# Nanobody design against a HigA antitoxin

The target is the HigA family addiction module antitoxin from Oceanibaculum nanhaiense.

Target sequence: MAAATATATRDAFAIVTPGDVLKEEFLAEYGLSQNALARAIGISPNRIAEIVNDRRRITADTALRLGLYFGNSPEFWLNLQSQYDLKLAQRALGEEEARRIKAHKAA

Starting nanobody, numbered sequentially rather than by an antibody scheme: QVQLQESGGGLVQPGGSLRLSCAASGSSISPYHLGWYRQPPGKQREWVATIFISGLTFYADSVKGRFAISRDNAKNTVYLQMNDLKPEDTAVYYCNANGPIVASWGQGTQVTVSS

All structures and binding changes here are computed predictions, not measurements.

## CDR1 and CDR2 around the target's Glu25

Does swapping histidine 33 to methionine make a better binder? This CDR1 histidine hydrogen-bonds to the backbone of the target's Glu25 and rests against Glu25, Phe26 and Tyr30.

Prediction: No, a far poorer one. The design cannot be reliably placed on the target, perhaps because methionine offers neither the flat ring nor its hydrogen bond.

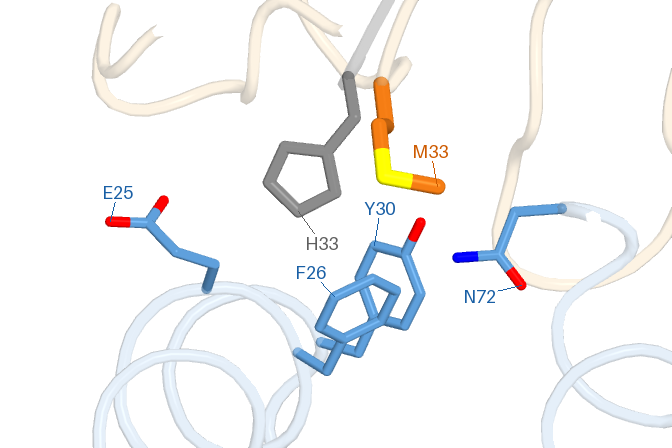
Histidine 33 to methionine, with the old side chain gray, the new one orange, and the target's Glu25, Phe26, Tyr30 and Asn72 blue. Here and below, any dashes link polar atoms that lie close in one sampled model; the text counts only contacts that most of the models share.

Does serine 54 to glycine enhance binding? In CDR2, the serine hydrogen-bonds to the target's Glu25.

Prediction: No, it reduces binding, and the docking becomes uncertain. Glycine removes the hydroxyl and may also loosen the loop.

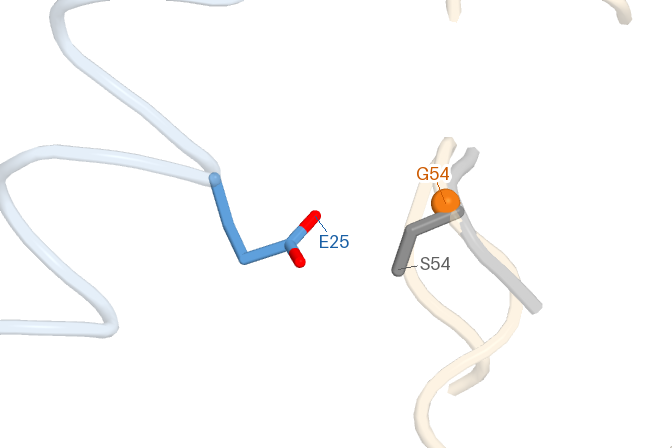
Serine 54 to glycine, beside the target's Glu25.

Is leucine 56 to histidine a help, a hindrance or neither? This CDR2 leucine leans on the target's Val16.

Prediction: Neither, really, so the starting design remains the incumbent. The histidine only grazes the target's Glu25, which suggests that the Val16 contact is dispensable.

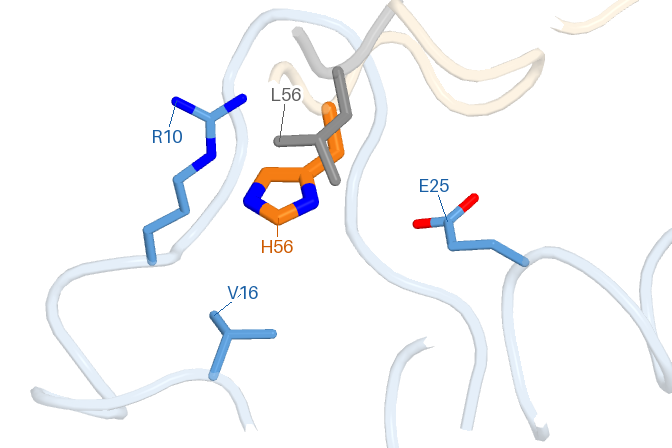
Leucine 56 to histidine, with the target's Arg10, Val16 and Glu25.

## The loops facing the target's Glu29 and Tyr30

What does glycine 99 to valine do to binding strength? The glycine, in CDR3, just brushes the target's Tyr30.

Prediction: Binding strength increases, and this design becomes the incumbent. Valine settles against Tyr30, plausibly giving the ring a nonpolar surface that glycine lacks. The binder's Tyr37, Asn98 and Pro100 also gain contact with the target's Ser73, Gly71 and Tyr69, respectively. Meanwhile, Asn98 gives up side-chain hydrogen bonds to the target's Tyr30 and Phe70, and the binder's Leu56 leaves Val16.

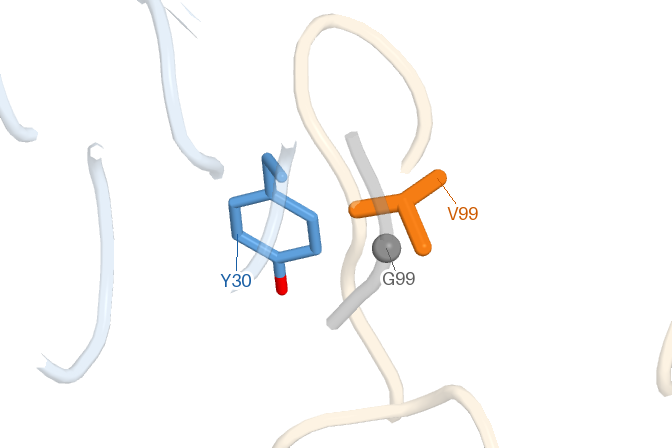
Glycine 99 to valine, beside the target's Tyr30.

How does isoleucine 53 to tyrosine look for binding? This CDR2 isoleucine lies against the target's Glu29.

Prediction: Poor; binding deteriorates sharply. No dependable bound arrangement emerges, and the longer aromatic side chain may simply not fit.

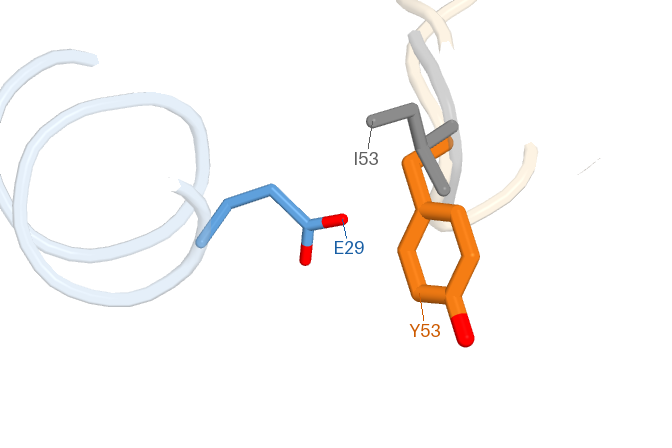
Isoleucine 53 to tyrosine, beside the target's Glu29.

## Along CDR2

Would phenylalanine 58 to valine mature affinity? The ring contacts Phe76, Leu80 and Gln83 on a target helix.

Prediction: No, it erodes affinity. Valine reaches only Leu80, and the binder's Tyr37 loses its hold on the target's Asn72 and Ser73. The smaller side chain probably fills this space less well.

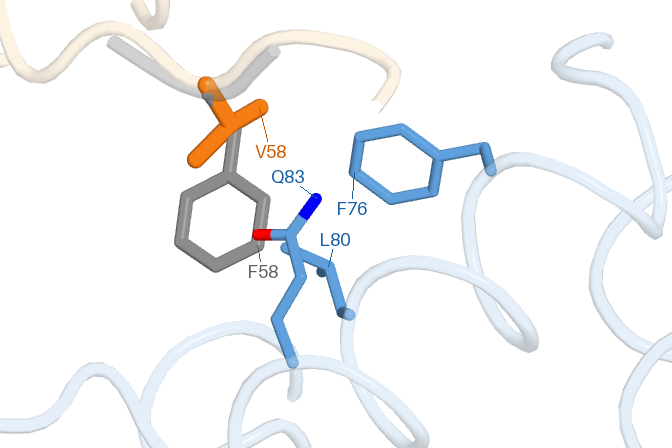
Phenylalanine 58 to valine, with the target's Phe76, Leu80 and Gln83.

Is a design with serine 54 to tyrosine, glycine 55 to leucine and leucine 56 to isoleucine a better binder than the incumbent? Ser54 hydrogen-bonds to the target's Glu25, Leu56 now rests on that same residue, and Gly55 has no lasting contact.

Prediction: No, it is much poorer, with no convincing placement. Losing the serine's bond or crowding the turn could be responsible, but the swaps cannot be judged separately.

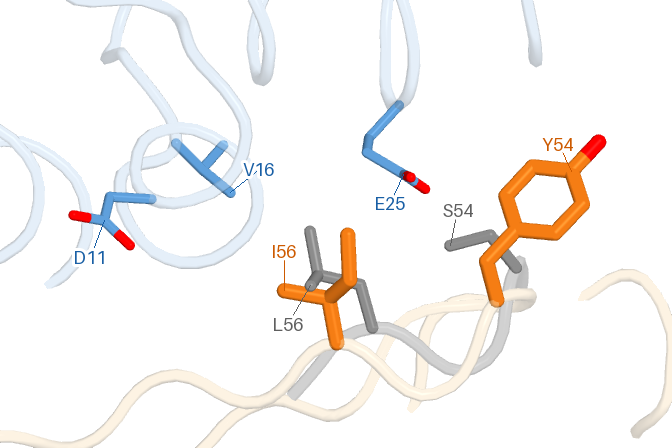
Serine 54 to tyrosine and leucine 56 to isoleucine, with the target's Asp11, Val16 and Glu25.

Does leucine 56 to histidine enhance binding when the binder carries Val99? Here the leucine sits against the target's Glu25.

Prediction: Yes, greatly, and the design takes over as incumbent. His56 hydrogen-bonds to Glu25, and the binder's Ile53 gains contact with the target's Tyr30. A hydrogen-bond donor suits a glutamate, and since this swap is neutral in the starting design, Val99 probably shifts the binder enough for the bond to form.

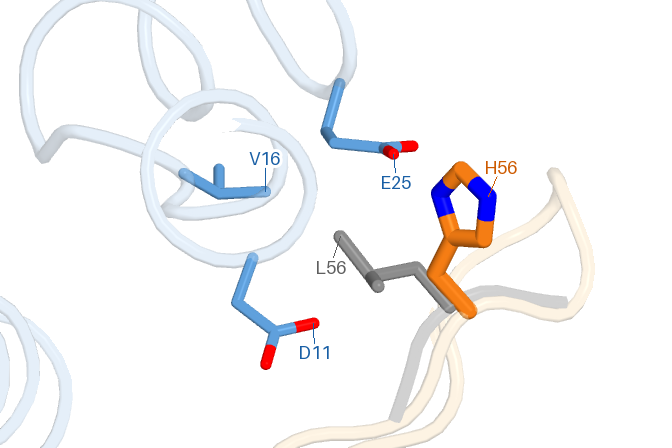
Leucine 56 to histidine, with the target's Asp11, Val16 and Glu25.

## The loops over the target's aromatic residues

What is the verdict on isoleucine 101 to valine: help, hindrance or neither? This CDR3 residue touches the target's Tyr69, and their backbones share a hydrogen bond.

Prediction: Neither, so Ile101 stays. Valine preserves both interactions, suggesting that isoleucine's extra carbon adds little.

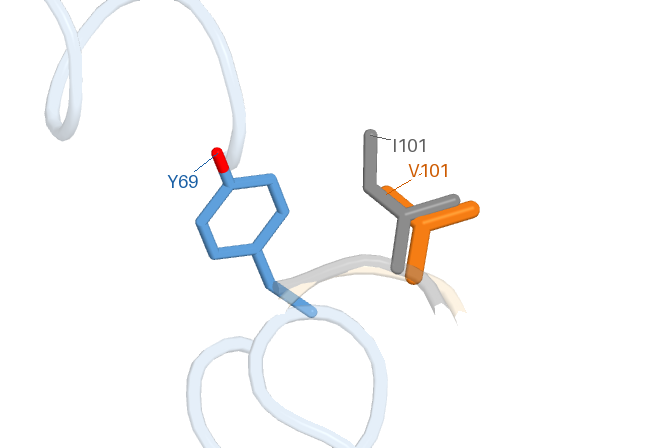
Isoleucine 101 to valine, beside the target's Tyr69.

How does phenylalanine 52 to arginine affect binding strength? This CDR2 ring nestles among the target's Glu25, Phe26 and Phe76.

Prediction: Binding strength falls steeply, and the complex has no trustworthy structure. Despite the nearby glutamate, a charged side chain is probably costly to bury against the target's phenylalanines.

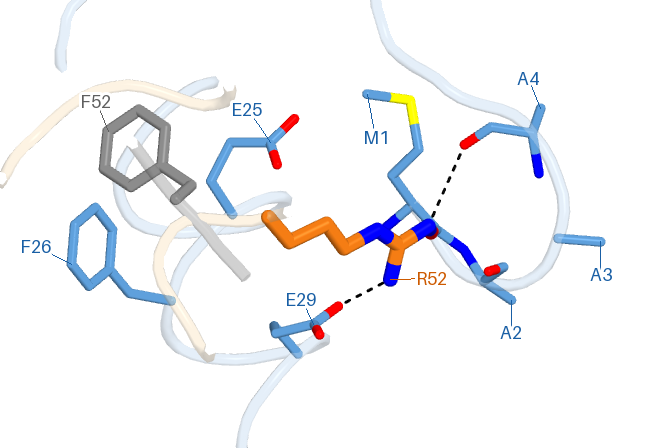
Phenylalanine 52 to arginine, with target residues including Glu25, Phe26 and Glu29.

How do serine 54 to glycine, phenylalanine 58 to tyrosine and asparagine 98 to arginine look together? Ser54 bonds to the target's Glu25, while Phe58 covers its Phe76, Asn79, Leu80 and Gln83. Asn98 touches the target's Gly71 and hydrogen-bonds through its own backbone to Tyr30.

Prediction: Very poor; binding deteriorates badly, and the binder's position is unresolved. The glycine swap, unfavorable alone in the starting design, likely contributes. The other swaps' shares are unknown.

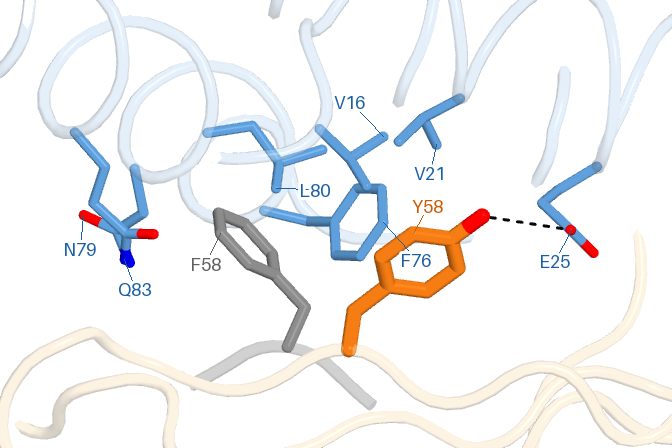
Phenylalanine 58 to tyrosine, with target residues including Phe76, Asn79, Leu80 and Gln83.

Would proline 31 to alanine, tyrosine 59 to tryptophan and valine 99 to glutamate count as affinity maturation? Pro31 skims the target's Tyr30, Val99 presses on it, and the backbone of Tyr59 bonds to the target's Gln83.

Prediction: No, affinity declines. Ala31 makes no stable contact, Trp59 keeps the backbone bond, and Glu99 trades Tyr30 for a backbone bond to the target's Phe70. The binder's Arg45 gains a salt bridge to the target's Glu75, but Phe58 slides off the target's Phe76 and Asn79 toward Val16. The lost packing may outweigh the new polar contacts, though no single swap can be blamed.

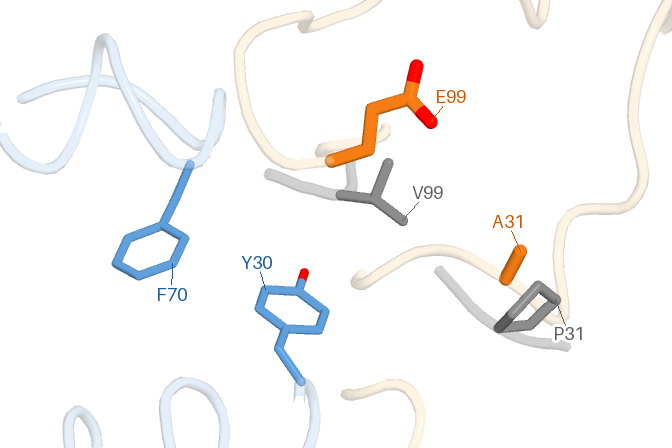
Valine 99 to glutamate and proline 31 to alanine, with the target's Tyr30 and Phe70.

Do isoleucine 53 to phenylalanine, histidine 56 to tyrosine and asparagine 98 to histidine give a better binder? Ile53 contacts the target's Glu29 and Tyr30, His56 bonds to its Glu25, and Asn98 meets its Tyr30 and Gly71.

Prediction: No, a far weaker one, without a credible docking. Each swap adds bulk, so crowding is plausible, and it would echo the result for tyrosine at position 53.

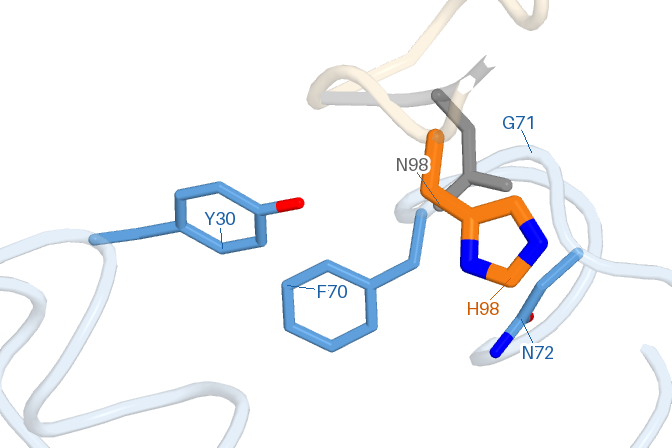
Asparagine 98 to histidine, with the target's Tyr30, Phe70, Gly71 and Asn72.

Does proline 100 to methionine enhance binding? This CDR3 proline sits among the target's Tyr30, Tyr69 and Phe70.

Prediction: No, it reduces binding severely. Methionine retains only Tyr30, and the binder's Asn98 loses its backbone bond to that residue. Proline's compact ring likely both fits the aromatic cluster and holds the loop in shape.

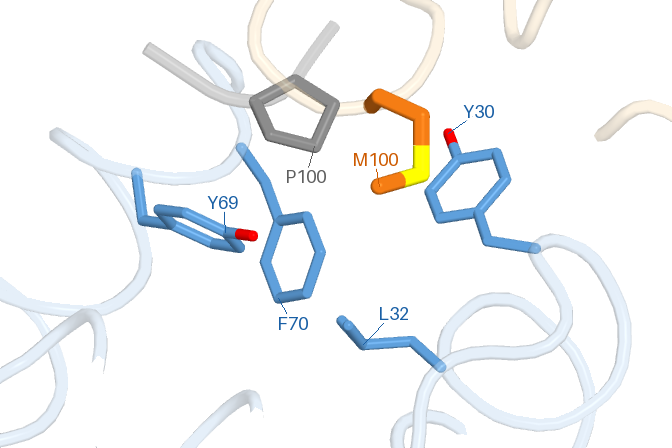
Proline 100 to methionine, with the target's Tyr30, Leu32, Tyr69 and Phe70.

Are threonine 57 to valine, valine 99 to lysine and isoleucine 101 to arginine together a help, a hindrance or neither? Thr57 has no consistent partner, Val99 rests on the target's Tyr30, and Ile101 has packing and a backbone bond with its Tyr69.

Prediction: A help, making this design the incumbent. Lys99 and Arg101 keep those contacts, probably packing through their long nonpolar stems, and Val57 still has no regular partner. The binder's Tyr37 gains a hydrogen bond to the target's Ser73, while Phe58 loses the target's Asn79. These small shifts do not clearly explain the gain or single out a swap.

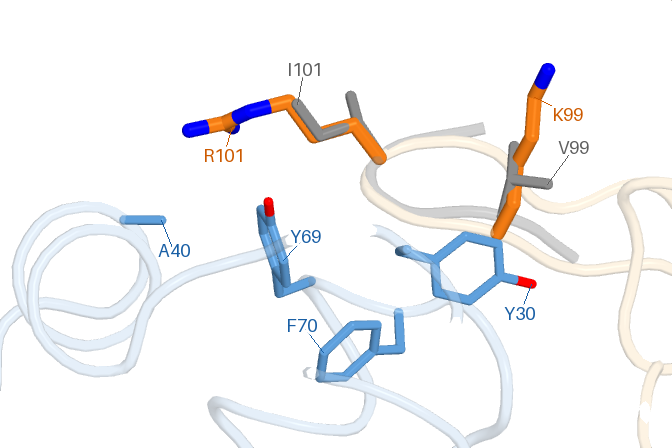
Valine 99 to lysine and isoleucine 101 to arginine, with the target's Tyr30, Ala40, Tyr69 and Phe70.

What is the impact on binding strength of phenylalanine 52 to leucine, histidine 56 to methionine and phenylalanine 58 to valine? Phe52 touches the target's Glu25, Phe26 and Phe76, His56 bonds to its Glu25, and Phe58 lies on its Leu80 and Gln83.

Prediction: Binding strength decreases. Leu52 keeps the same partners, Met56 moves to the target's Val16, Val21 and Leu80, and Val58 meets its Phe76, Asn79 and Leu80. The binder's His33 parts from the target's Tyr30, and the hydrogen bonds from position 56 and Tyr37 disappear. The added nonpolar contact apparently cannot make up for these losses.

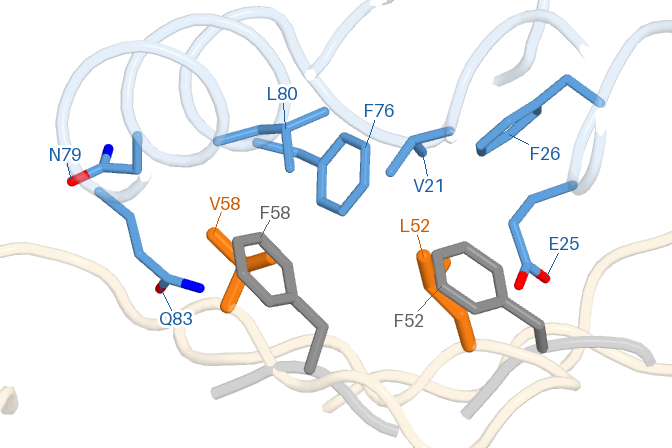
Phenylalanine 52 to leucine and phenylalanine 58 to valine, with target residues including Glu25, Phe26, Phe76 and Leu80.

## The whole interface

The best design carries leucine 56 to histidine, threonine 57 to valine, glycine 99 to lysine and isoleucine 101 to arginine. It is predicted to bind far better than the starting nanobody, with a confidently modelled interface.

Final sequence: QVQLQESGGGLVQPGGSLRLSCAASGSSISPYHLGWYRQPPGKQREWVATIFISGHVFYADSVKGRFAISRDNAKNTVYLQMNDLKPEDTAVYYCNANKPRVASWGQGTQVTVSS

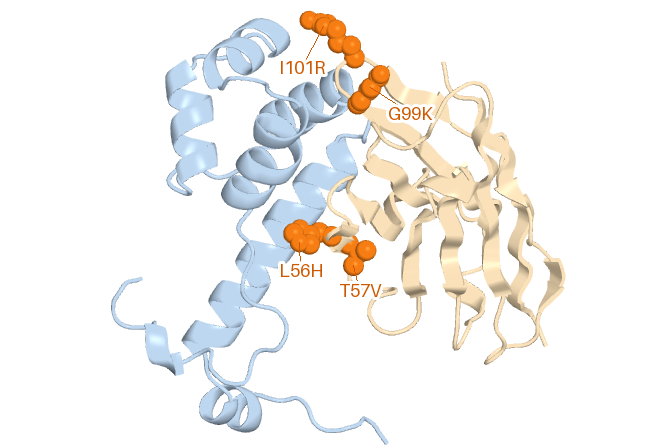
The final complex, with the target pale blue, the binder pale orange, and side chains that differ from the start as orange spheres.

Around the target's Glu25, the predictions favor hydrogen-bonding side chains on the binder: His33, Ser54 and His56, the last paying off only after the change at position 99. Beside them, they favor the nonpolar ring of Phe52 against the target's Phe26 and Phe76, Phe58 against its Leu80 and Gln83, and the aliphatic Ile53 against its Glu29 and Tyr30.

In CDR3, they favor Pro100 in the target's aromatic cluster and a side chain at 99 that can lie against Tyr30, such as valine or lysine. Position 101 is more tolerant, with isoleucine, valine and arginine all keeping the backbone bond to the target's Tyr69. The better designs also hold the framework's Tyr37 against the target's Asn72 and Ser73.

The predictions argue against methionine at binder position 33 or 100, arginine at 52, an aromatic ring at 53, glycine at 54 and valine at 58. Glutamate at 99 and larger residues at 54 or 98 also look unfavorable, although they appear only alongside other swaps.